Client: A phenylalanine on the target, a STAS/SEC14 domain-containing protein from Chloroherpeton thalassium, is ringed by side chains from the last helix of my 69-residue minibinder.

The target sequence is MNSKYLMSENNQPETRFNITPDEKHLYLQIRVFQPITNDLVIHLVRAIVQTSRSHKLQKQLLDLRGIKQLQKSYQLYDPIHHGLMNFRALFKFQIAIVVSPSETPPDFIQTIFVKNGMNIKLFEDEAEALTWLDINS

The starting binder is MSEEEEILEGFDAEELAMVLIFNMVVQILPLIRRLKQTDDPEEKKKIKKELQELIDKMMKLAEEAEKNE

Computed backbone of the complex, before any changes:
């Protein structure tokens, strides 16, 4: 039985988010409990990508229902100034994002995502998100 | 300049792609909330335009990075 919590890179328990690979259903479950800040995003993204690589998982359930505040001084990353970004890397992950009902987007947002080739969709219902990821249980 | 920027310079393409996705999501959620809270057709139109512009801007940044590869 796994009773372990996620450890940060400093060997402190990570309490801002939890990442759980599900090897049976081949997806990564990600839950975020804190406001989005620059520091959180940096550590979360590294943990997501490292865990995805180690377990060979490309499907993600990203649960943002636990965040309280989205406002931020987070700096928009400028790929041109940081050199290479593989544009195709945006589309290697299939990401189902679970949000509060107050944040469920109208259909035109999904149309914009699809028009831009993004494999991302927002849901208010986790079970629907798992169905969209093609997770059978 | 900042400690975060130094760390981001060490990110590879998949990590940078995830940062861009999170930046996009962080910015669209409050706009969606506002869109759902208003009954004013002019405010809805303005917010829809803001959402379209934000997503287009993010995709343009990604495309520009690919061209400079």
């Amino acid at each position: 039985m796994n009773s372990k919590y996620l450890m940060s890179e400093n060997n402190q328990p990570e309490t801002r988010f939890n990442i759980t690979p599900d090897e049976k259903h081949l997806y990564l479950q990600i839950r975020v409990f804190q406001p989005i800040t620059n520091d959180l995003v940096i550590h979360l993204v590294r943990a997501i990508v490292q865990t995805s690589r180690s377990h060979k998982l490309q499907k993600q359930l990203l649960d943002l229902r636990g965040i309280k505040q989205l406002q931020k001084s987070y700096q928009l990353y400028d790929p041109i100034h940081h050199g290479l970004m593989n544009f195709r890397a945006l589309f290697k992950f299939q990401i189902a994002i679970v949000v509060s009902p107050s944040e469920t987007p109208p259909d035109f947002i999904q149309t914009i995502f699809v028009k831009n080739g993004m494999n991302i969709k927002l849901f208010e219902d986790e079970a629907e998100a798992l169905t969209w990821l093609d997770i059978n249980s | 300049m900042s400690e975060e920027e130094e760390i981001l310079e060490g990110f590879d393409a998949e990590e940078l792609a995830m940062v861009l996705i999170f930046n996009m999501v962080v910015q669209i959620l409050p706009l969606i909330r506002r869109l759902k809270q208003t009954d004013d057709p002019e405010e809805k139109k303005k917010i829809k335009k803001e959402l379209q512009e934000l997503i287009d801007k993010m995709m343009k940044l990604a495309e520009e990075a690919e061209k400079n590869e």

How do they fit together?

Consultant: That is the target's Phe87. The binder's second helix runs along a hydrophobic surface that includes the target's Val45, Leu90 and Ile95, with acidic side chains meeting the target's Arg53 and Lys92 at one end. These structures and all the binding verdicts are computed, and none has been measured.

Client: I'll give edits in binder numbering, and the residues they touch are the target's. Each mutant is built on the parent sequence, the best design so far. Would N23F/E63F lose grip? Asn23 hydrogen-bonds to Tyr74 and touches Leu76, while Glu63 lies against Phe87.

Consultant: No, the predicted grip stays about the same, so the parent sequence stands. Phe23 gives up the hydrogen bond and meets Ser73, and Phe63 still touches Phe87. That bond seems dispensable, unless the added aromatic surface compensates.

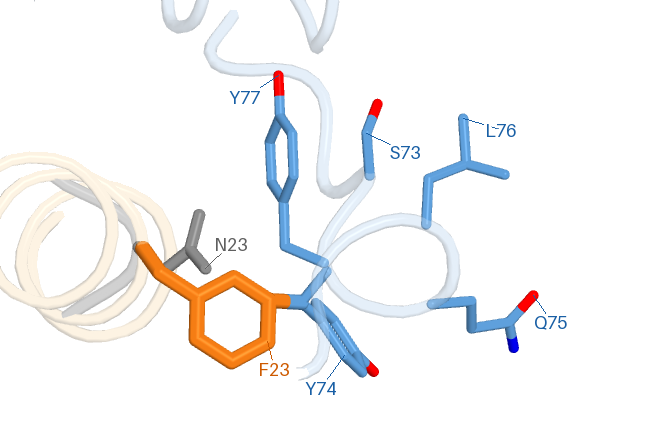
N23F near the target's Ser73, Tyr74 and Leu76, with the old side chain gray, the new one orange and target residues blue. The close-ups each come from a single predicted structure, whose polar contacts are dashed; the text follows the consensus of the predictions, so the two can differ.

Client: What is the expected effect of E14D/L35I? Glu14 forms salt bridges with Arg53 and Lys92, and Leu35 rests on Pro106 and Phe108.

Consultant: Essentially none is expected, and neither edit is kept. Asp14 retains both salt bridges and touches Val49, while Ile35 keeps leucine's partners. Preserving charge at one position and hydrophobicity at the other probably suffices.

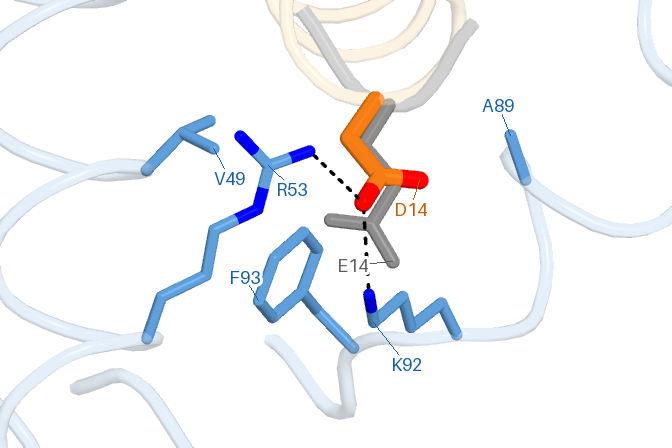
E14D beside the target's Val49, Arg53 and Lys92.

Client: Is E9N/A17G an improvement? Glu9, in the first helix, only grazes His82. Ala17, in the second, sits against Ala89 and Leu90.

Consultant: No, it is predicted to be on par, so we keep the parent sequence. Asn9 has no lasting partner and Gly17 merely brushes Leu90. Apparently little depends on the alanine's methyl group.

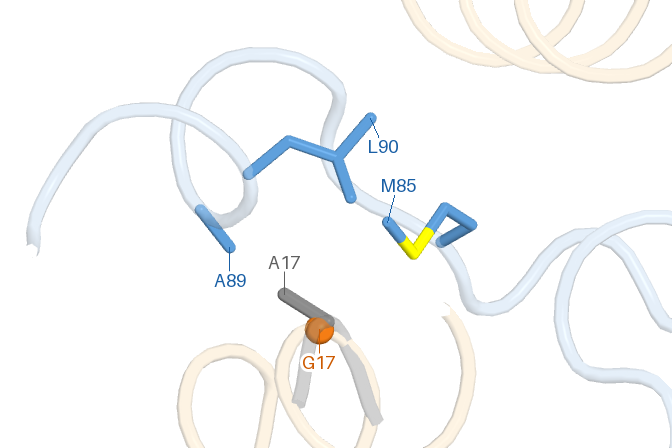
A17G near the target's Met85, Ala89 and Leu90.

Client: Would L61M/E66W compromise the hold? In the third helix, Leu61 hardly reaches Asp78, while Glu66 touches Phe87 and pairs with Arg88.

Consultant: Unlikely; the modelled hold is about the same, and the edits are dropped. Met61 reaches Ile80, and Trp66 lies against Asn86 without the salt bridge. New packing may offset the lost charge pair.

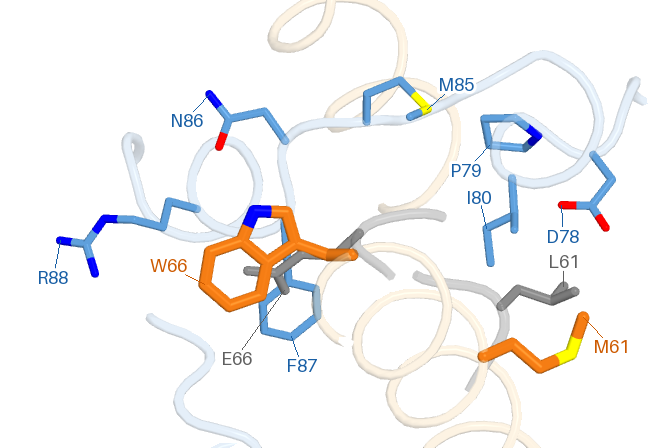
E66W and L61M with the target's Ile80, Asn86, Phe87 and Arg88.

Client: Does I7V/E63N make a weaker binder? Ile7 skims Ile42 and Arg46, and Glu63 leans on Phe87.

Consultant: Not weaker, just equivalent in the prediction, so nothing carries forward. Val7 settles against Ile42, and Asn63 makes no consistent contact. With phenylalanine also tolerated, position 63 seems to contribute little.

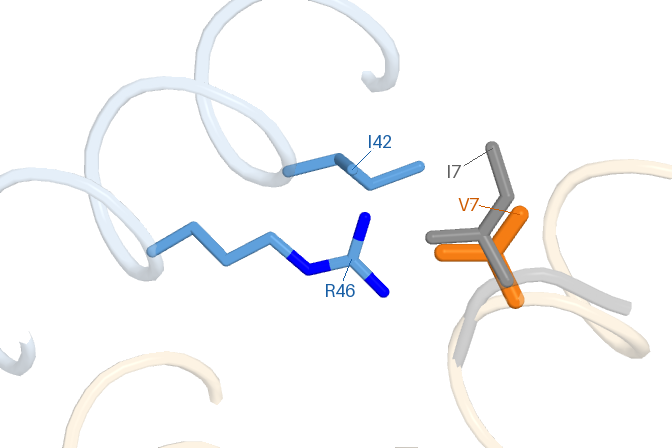
I7V beside the target's Ile42 and Arg46.

Client: Would I7W/E64L lose grip? Ile7 has that faint contact with Ile42 and Arg46, and Glu64 just brushes Ile80.

Consultant: No, the computed grip holds about level, and the parent sequence stays. Trp7 covers Asn38 and Ile42, while Leu64 finds no stable partner. There seems to be room for a large ring at position 7, though this pair gains nothing overall.

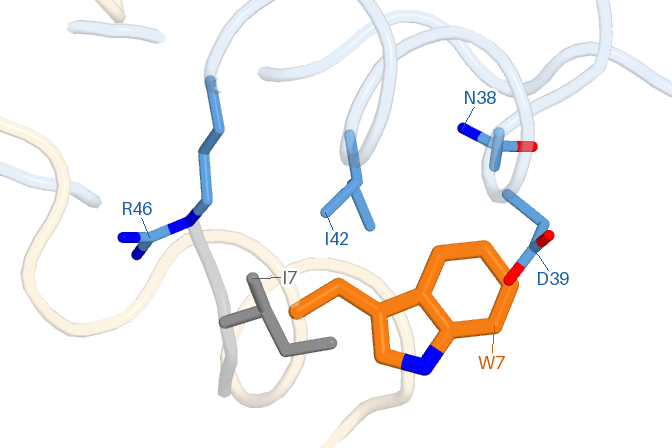
I7W near the target's Asn38, Ile42 and Arg46.

Client: What should I expect from E5N/L16F? Glu5 is marginally in contact with His82, and Leu16 rests on Tyr77.

Consultant: No real effect on predicted binding, so we leave both out. Asn5 grazes Tyr77, and Phe16 lies instead against His82, Leu84 and Met85. This looks like an even trade between patches of one target loop.

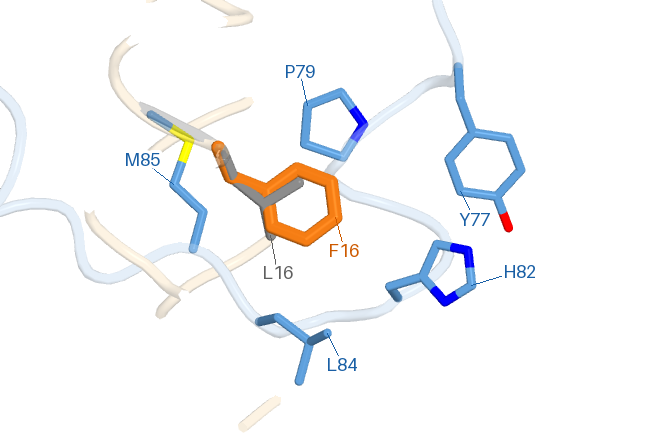
L16F with the target's Tyr77, His82, Leu84 and Met85.

Client: Does M18E/Q52F improve on the parent sequence? Met18 nestles among Val45, Ile48, Phe93 and Ile95, and Gln52 touches Ile112.

Consultant: No, it is predicted to be on par and is set aside. Glu18 touches Val45 and Val49 and hydrogen-bonds to Gln60, while Phe52 stays on Ile112. An acid in such oily surroundings is usually costly, but the polar partner may soften that.

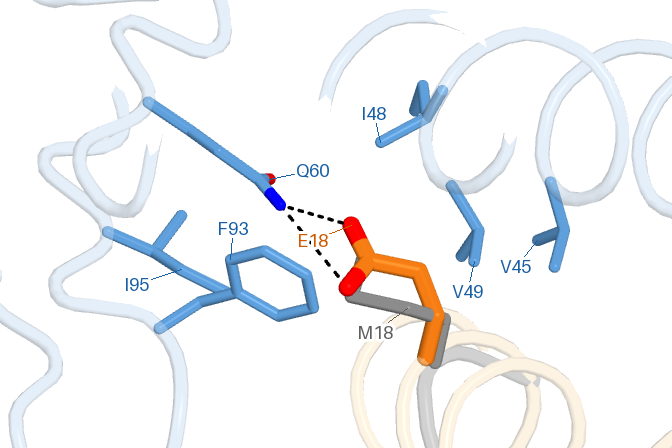
M18E among the target's Val45, Val49, Gln60 and Phe93.

Client: Is L61T/A62L likely to compromise the hold? Leu61 has only slight contact with Asp78, and Ala62 sits on Phe87.

Consultant: Unlikely; the expected hold is much the same, and the parent sequence remains. Thr61 meets Ile80, and Leu62 spans Pro79 and Phe87. Elsewhere, the binder's Glu14 loses its bridge to Lys92 and its Ala65 leaves Met85, which may cancel any gain.

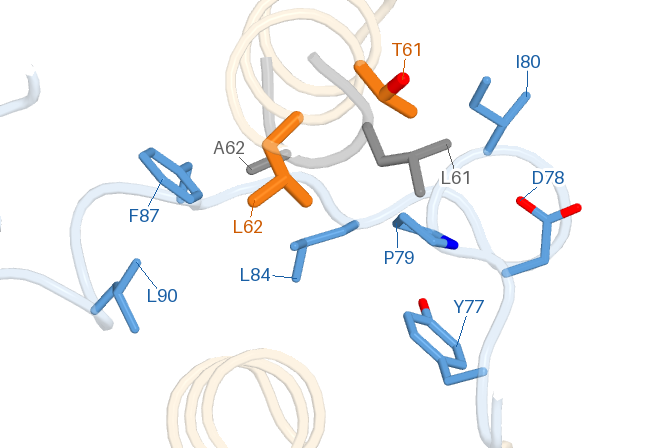
A62L and L61T with the target's Pro79, Ile80 and Phe87.

Client: Is V19H/E69W a weaker binder? Val19 touches Val45, and Glu69, at the binder's tail, has no settled partner.

Consultant: Not weaker, just equivalent as modelled, so neither edit is adopted. His19 adds Tyr74, and Trp69 lies on Leu84 and Asn86. However, the binder's Phe22 slips off Val45 and Ile48, so the rim may gain what the centre loses.

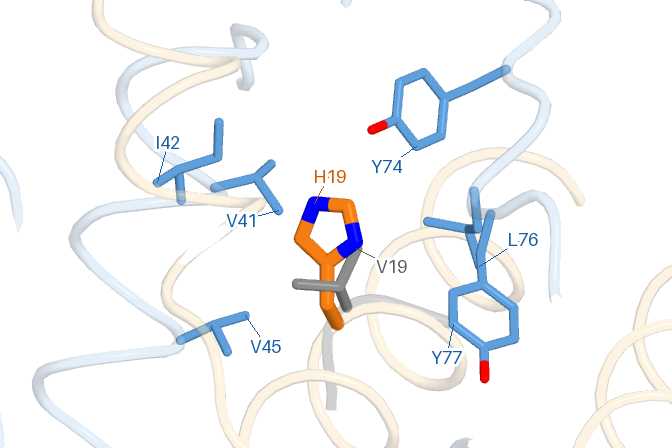
V19H near the target's Val45 and Tyr74.

Client: Would A13S/E69N lose grip? Ala13, early in the second helix, brushes Asn86 and Ala89, and Glu69 has no regular contact.

Consultant: No, the predicted grip tightens, and this mutant becomes the parent sequence. Ser13 hydrogen-bonds to the backbone of Asn86, while Asn69 skims Gly83, Leu84 and Met85. The binder's Asp56 also gains a hydrogen bond to Asn116. A small hydroxyl plausibly suits the loop's exposed backbone, but the edits came together, so neither gets sole credit.

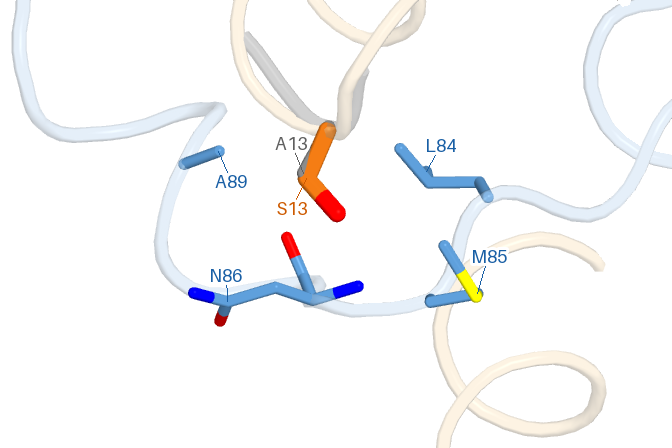
A13S beside the target's Met85, Asn86 and Ala89.

Client: What is the expected effect of E14K/I28M on that parent sequence? Glu14 bridges to Arg53 and Lys92, and Ile28 lightly touches Phe113 and Leu122.

Consultant: It is expected to diminish binding, so it is discarded. Lys14 lies against Val49, Leu90 and Phe93, with its positive charge near Arg53. Met28 reaches Ile109 and Phe113. The binder's Ser13 also switches its hydrogen bond from Asn86 to Met85. Trading salt bridges for repulsion is the likeliest cause.

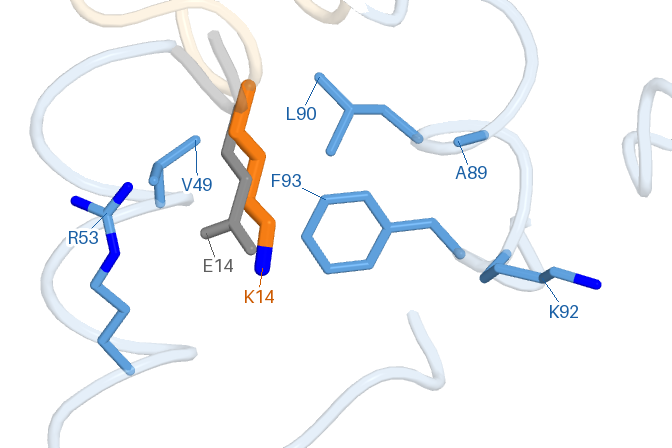
E14K near the target's Val49, Arg53, Lys92 and Phe93.

Client: Is E14K/L20V an improvement? Glu14 has those same salt bridges, and Leu20 contacts Pro79 and Leu90.

Consultant: No, it is a predicted step backward, and the parent sequence stands. Lys14 touches Val49, Lys92 and Phe93 without any bridge, and Ser13 again loses its bond to Asn86. Val20 keeps leucine's partners and adds Ile80 and Met85. Both lysine mutants suffer while aspartate was tolerated, which suggests position 14 needs a negative charge, although lysine never appears alone.

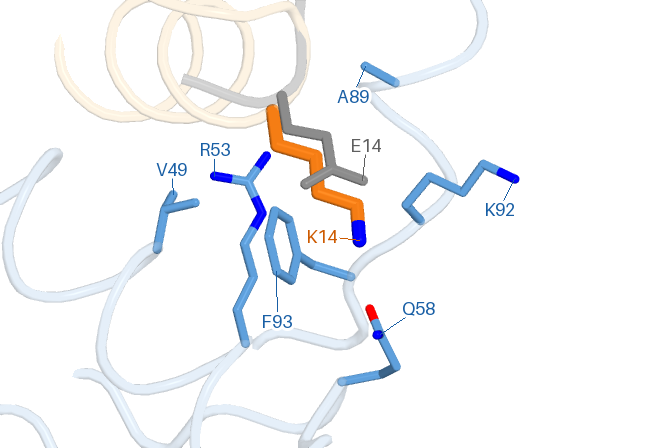
E14K with the target's Arg53, Lys92 and Phe93.

Client: Would F11K/M59I compromise the hold? Phe11, in the loop after the first helix, covers Ile42 and Val45. Met59 lies among Phe87, Leu90, Asn116 and Met118.

Consultant: Yes, it likely compromises the predicted hold, so both edits go. Lys11 makes no lasting contact, Ile59 no longer reaches Leu90, and Ser13 loses its bond to Asn86. A charged chain is probably a poor cover for that hydrophobic patch, though the shorter, branched isoleucine may share the blame.

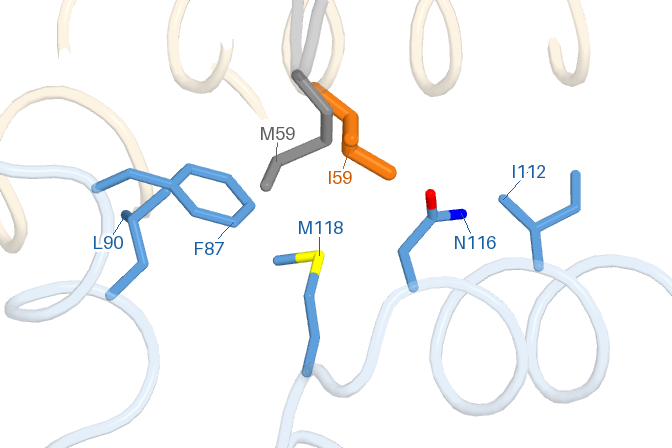
M59I among the target's Phe87, Leu90, Asn116 and Met118.

Client: Does E4Y/I7W make a weaker binder? Glu4 touches Ile42 and Tyr77 and sits near the likewise negative Asp39. Ile7 now rests on Ile42.

Consultant: Not weaker; it is predicted to be stronger, and it becomes the parent sequence. Tyr4 lies against Asn38 and Ile42 and hydrogen-bonds to Tyr74 and the backbone of Gln75. Trp7 covers Ile42 and Arg46, and the binder's Glu5 gains a hydrogen bond to Gln75. Tyrosine plausibly helps by removing repulsion while offering both a ring and a hydroxyl. Trp7 brought no gain in its earlier pairing, which points toward Tyr4, but the two may cooperate.

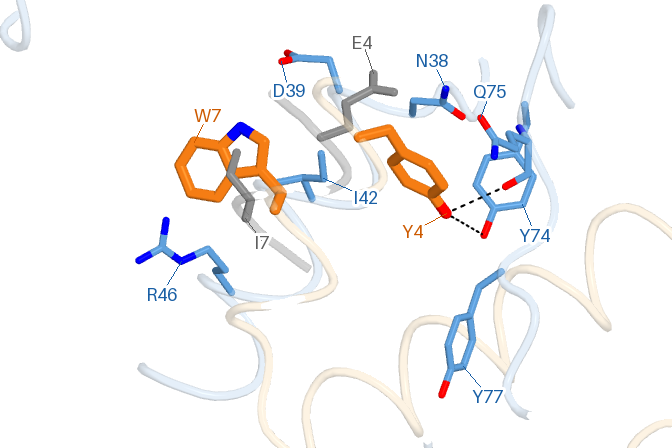
E4Y and I7W with the target's Asp39, Ile42, Arg46, Tyr74 and Gln75.

Client: Would A17V/R33H lose grip? Ala17 sits against Ala89 and Leu90, and Arg33 forms a salt bridge with Glu103.

Consultant: No, the modelled grip is about unchanged, so the parent sequence stays. Val17 adds Phe87 and Phe93, while His33 loses the bridge and only grazes Ser102. The effects may cancel, or both may be small, as glycine's tolerance at position 17 would suggest.

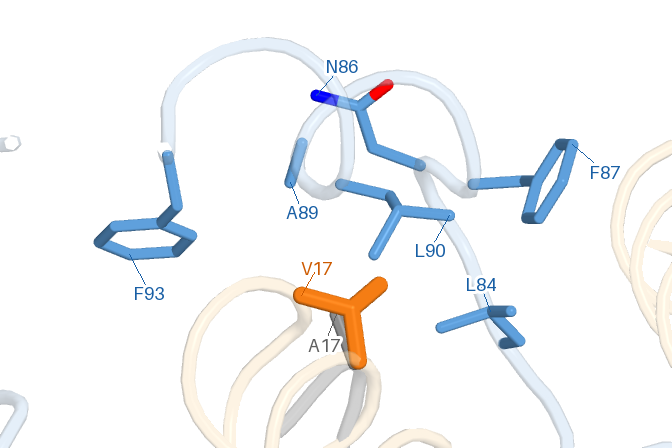
A17V among the target's Phe87, Ala89, Leu90 and Phe93.

Client: What effect is expected from L8F/F11Y? Leu8 leans on Tyr77, and Phe11 lies over Ile42, Val45 and Arg46.

Consultant: It is expected to diminish binding, and we keep neither edit. Phe8 adds Ile42, and Tyr11 hydrogen-bonds to that residue's backbone while staying on Val45 and Arg46. But the binder's Tyr4 loses Asn38, Ile42 and its hydrogen bond to Tyr74. The extra bulk may crowd it out of place.

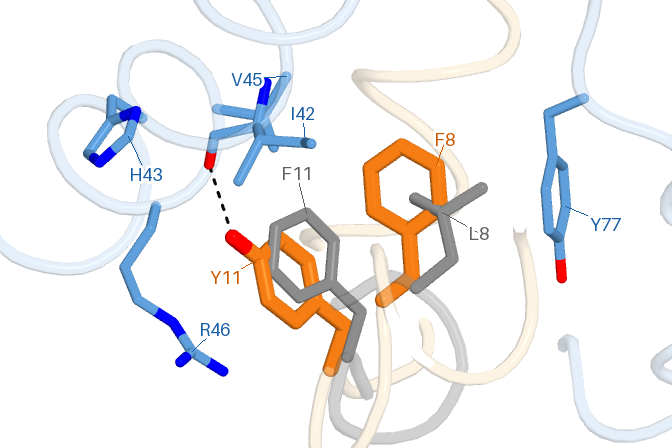
F11Y and L8F with the target's Ile42, Val45, Arg46 and Tyr77.

Client: Is M18F/I28A an improvement? Met18 contacts Val45, Ile48, Gln60, Phe93 and Ile95, while Ile28 just skims Phe113 and Leu122.

Consultant: No, it is computed to be a step backward and is dropped. Phe18 keeps those partners and adds Val49 and Leu90, while Ala28 loses touch with the target. The binder's Ala17, Leu20 and Leu35 lose Ala89, Leu90 and Phe108 respectively. A rigid ring may shift the helix where flexible methionine and glutamate fit, or trimming Ile28 may matter; the contacts don't settle which.

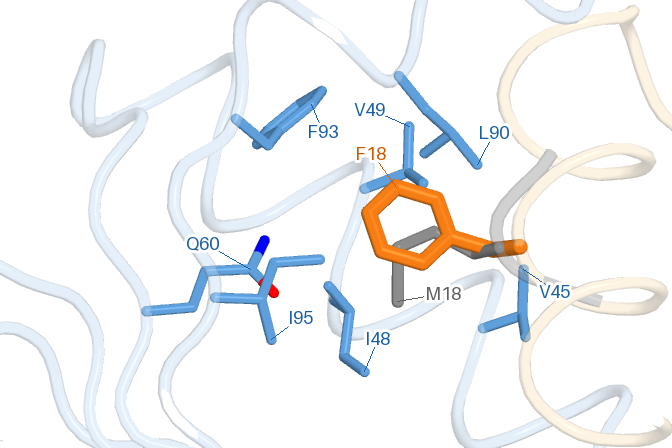
M18F among the target's Val45, Ile48, Leu90, Phe93 and Ile95.

Client: Which design is best overall?

Consultant: The one carrying E4Y/I7W/A13S/E69N. It is predicted to bind far better than the start, with a confidently modelled interface.

Its sequence is MSEYEEWLEGFDSEELAMVLIFNMVVQILPLIRRLKQTDDPEEKKKIKKELQELIDKMMKLAEEAEKNN

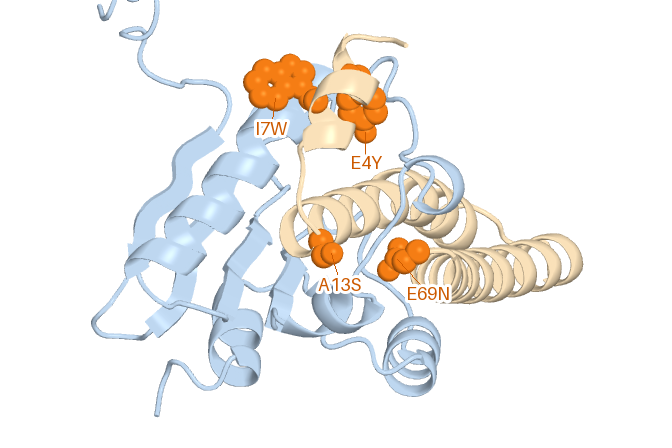
The final complex, with the target pale blue, the binder pale orange and the side chains that differ from the start as orange spheres.

Client: What does this target want from a binder?

Consultant: The predictions favor a hydrophobic middle with well-placed polar contacts around it. The binder's Met18 and Phe22 meet the surface around the target's Val45, and its Leu35, Leu51, Ile55 and Met59 run from the target's Phe108 to Phe87. Several of these were never edited, so their importance is inferred from contacts alone.

Around that middle, the predictions favor an acid at binder position 14 facing the target's Arg53 and Lys92, and serine at 13, which came with asparagine at 69, facing the backbone of Asn86. At the target's Ile42, they favor the binder's Tyr4, Trp7 and Phe11, with Leu8 left in place.

They argue against lysine at 11 or 14, extra bulk at 8 and 11 together, and phenylalanine at 18 with alanine at 28, bearing in mind that every edit had a partner. Binder positions 17, 61 and 63 look tolerant, and simply adding contacts is not enough to improve predicted binding.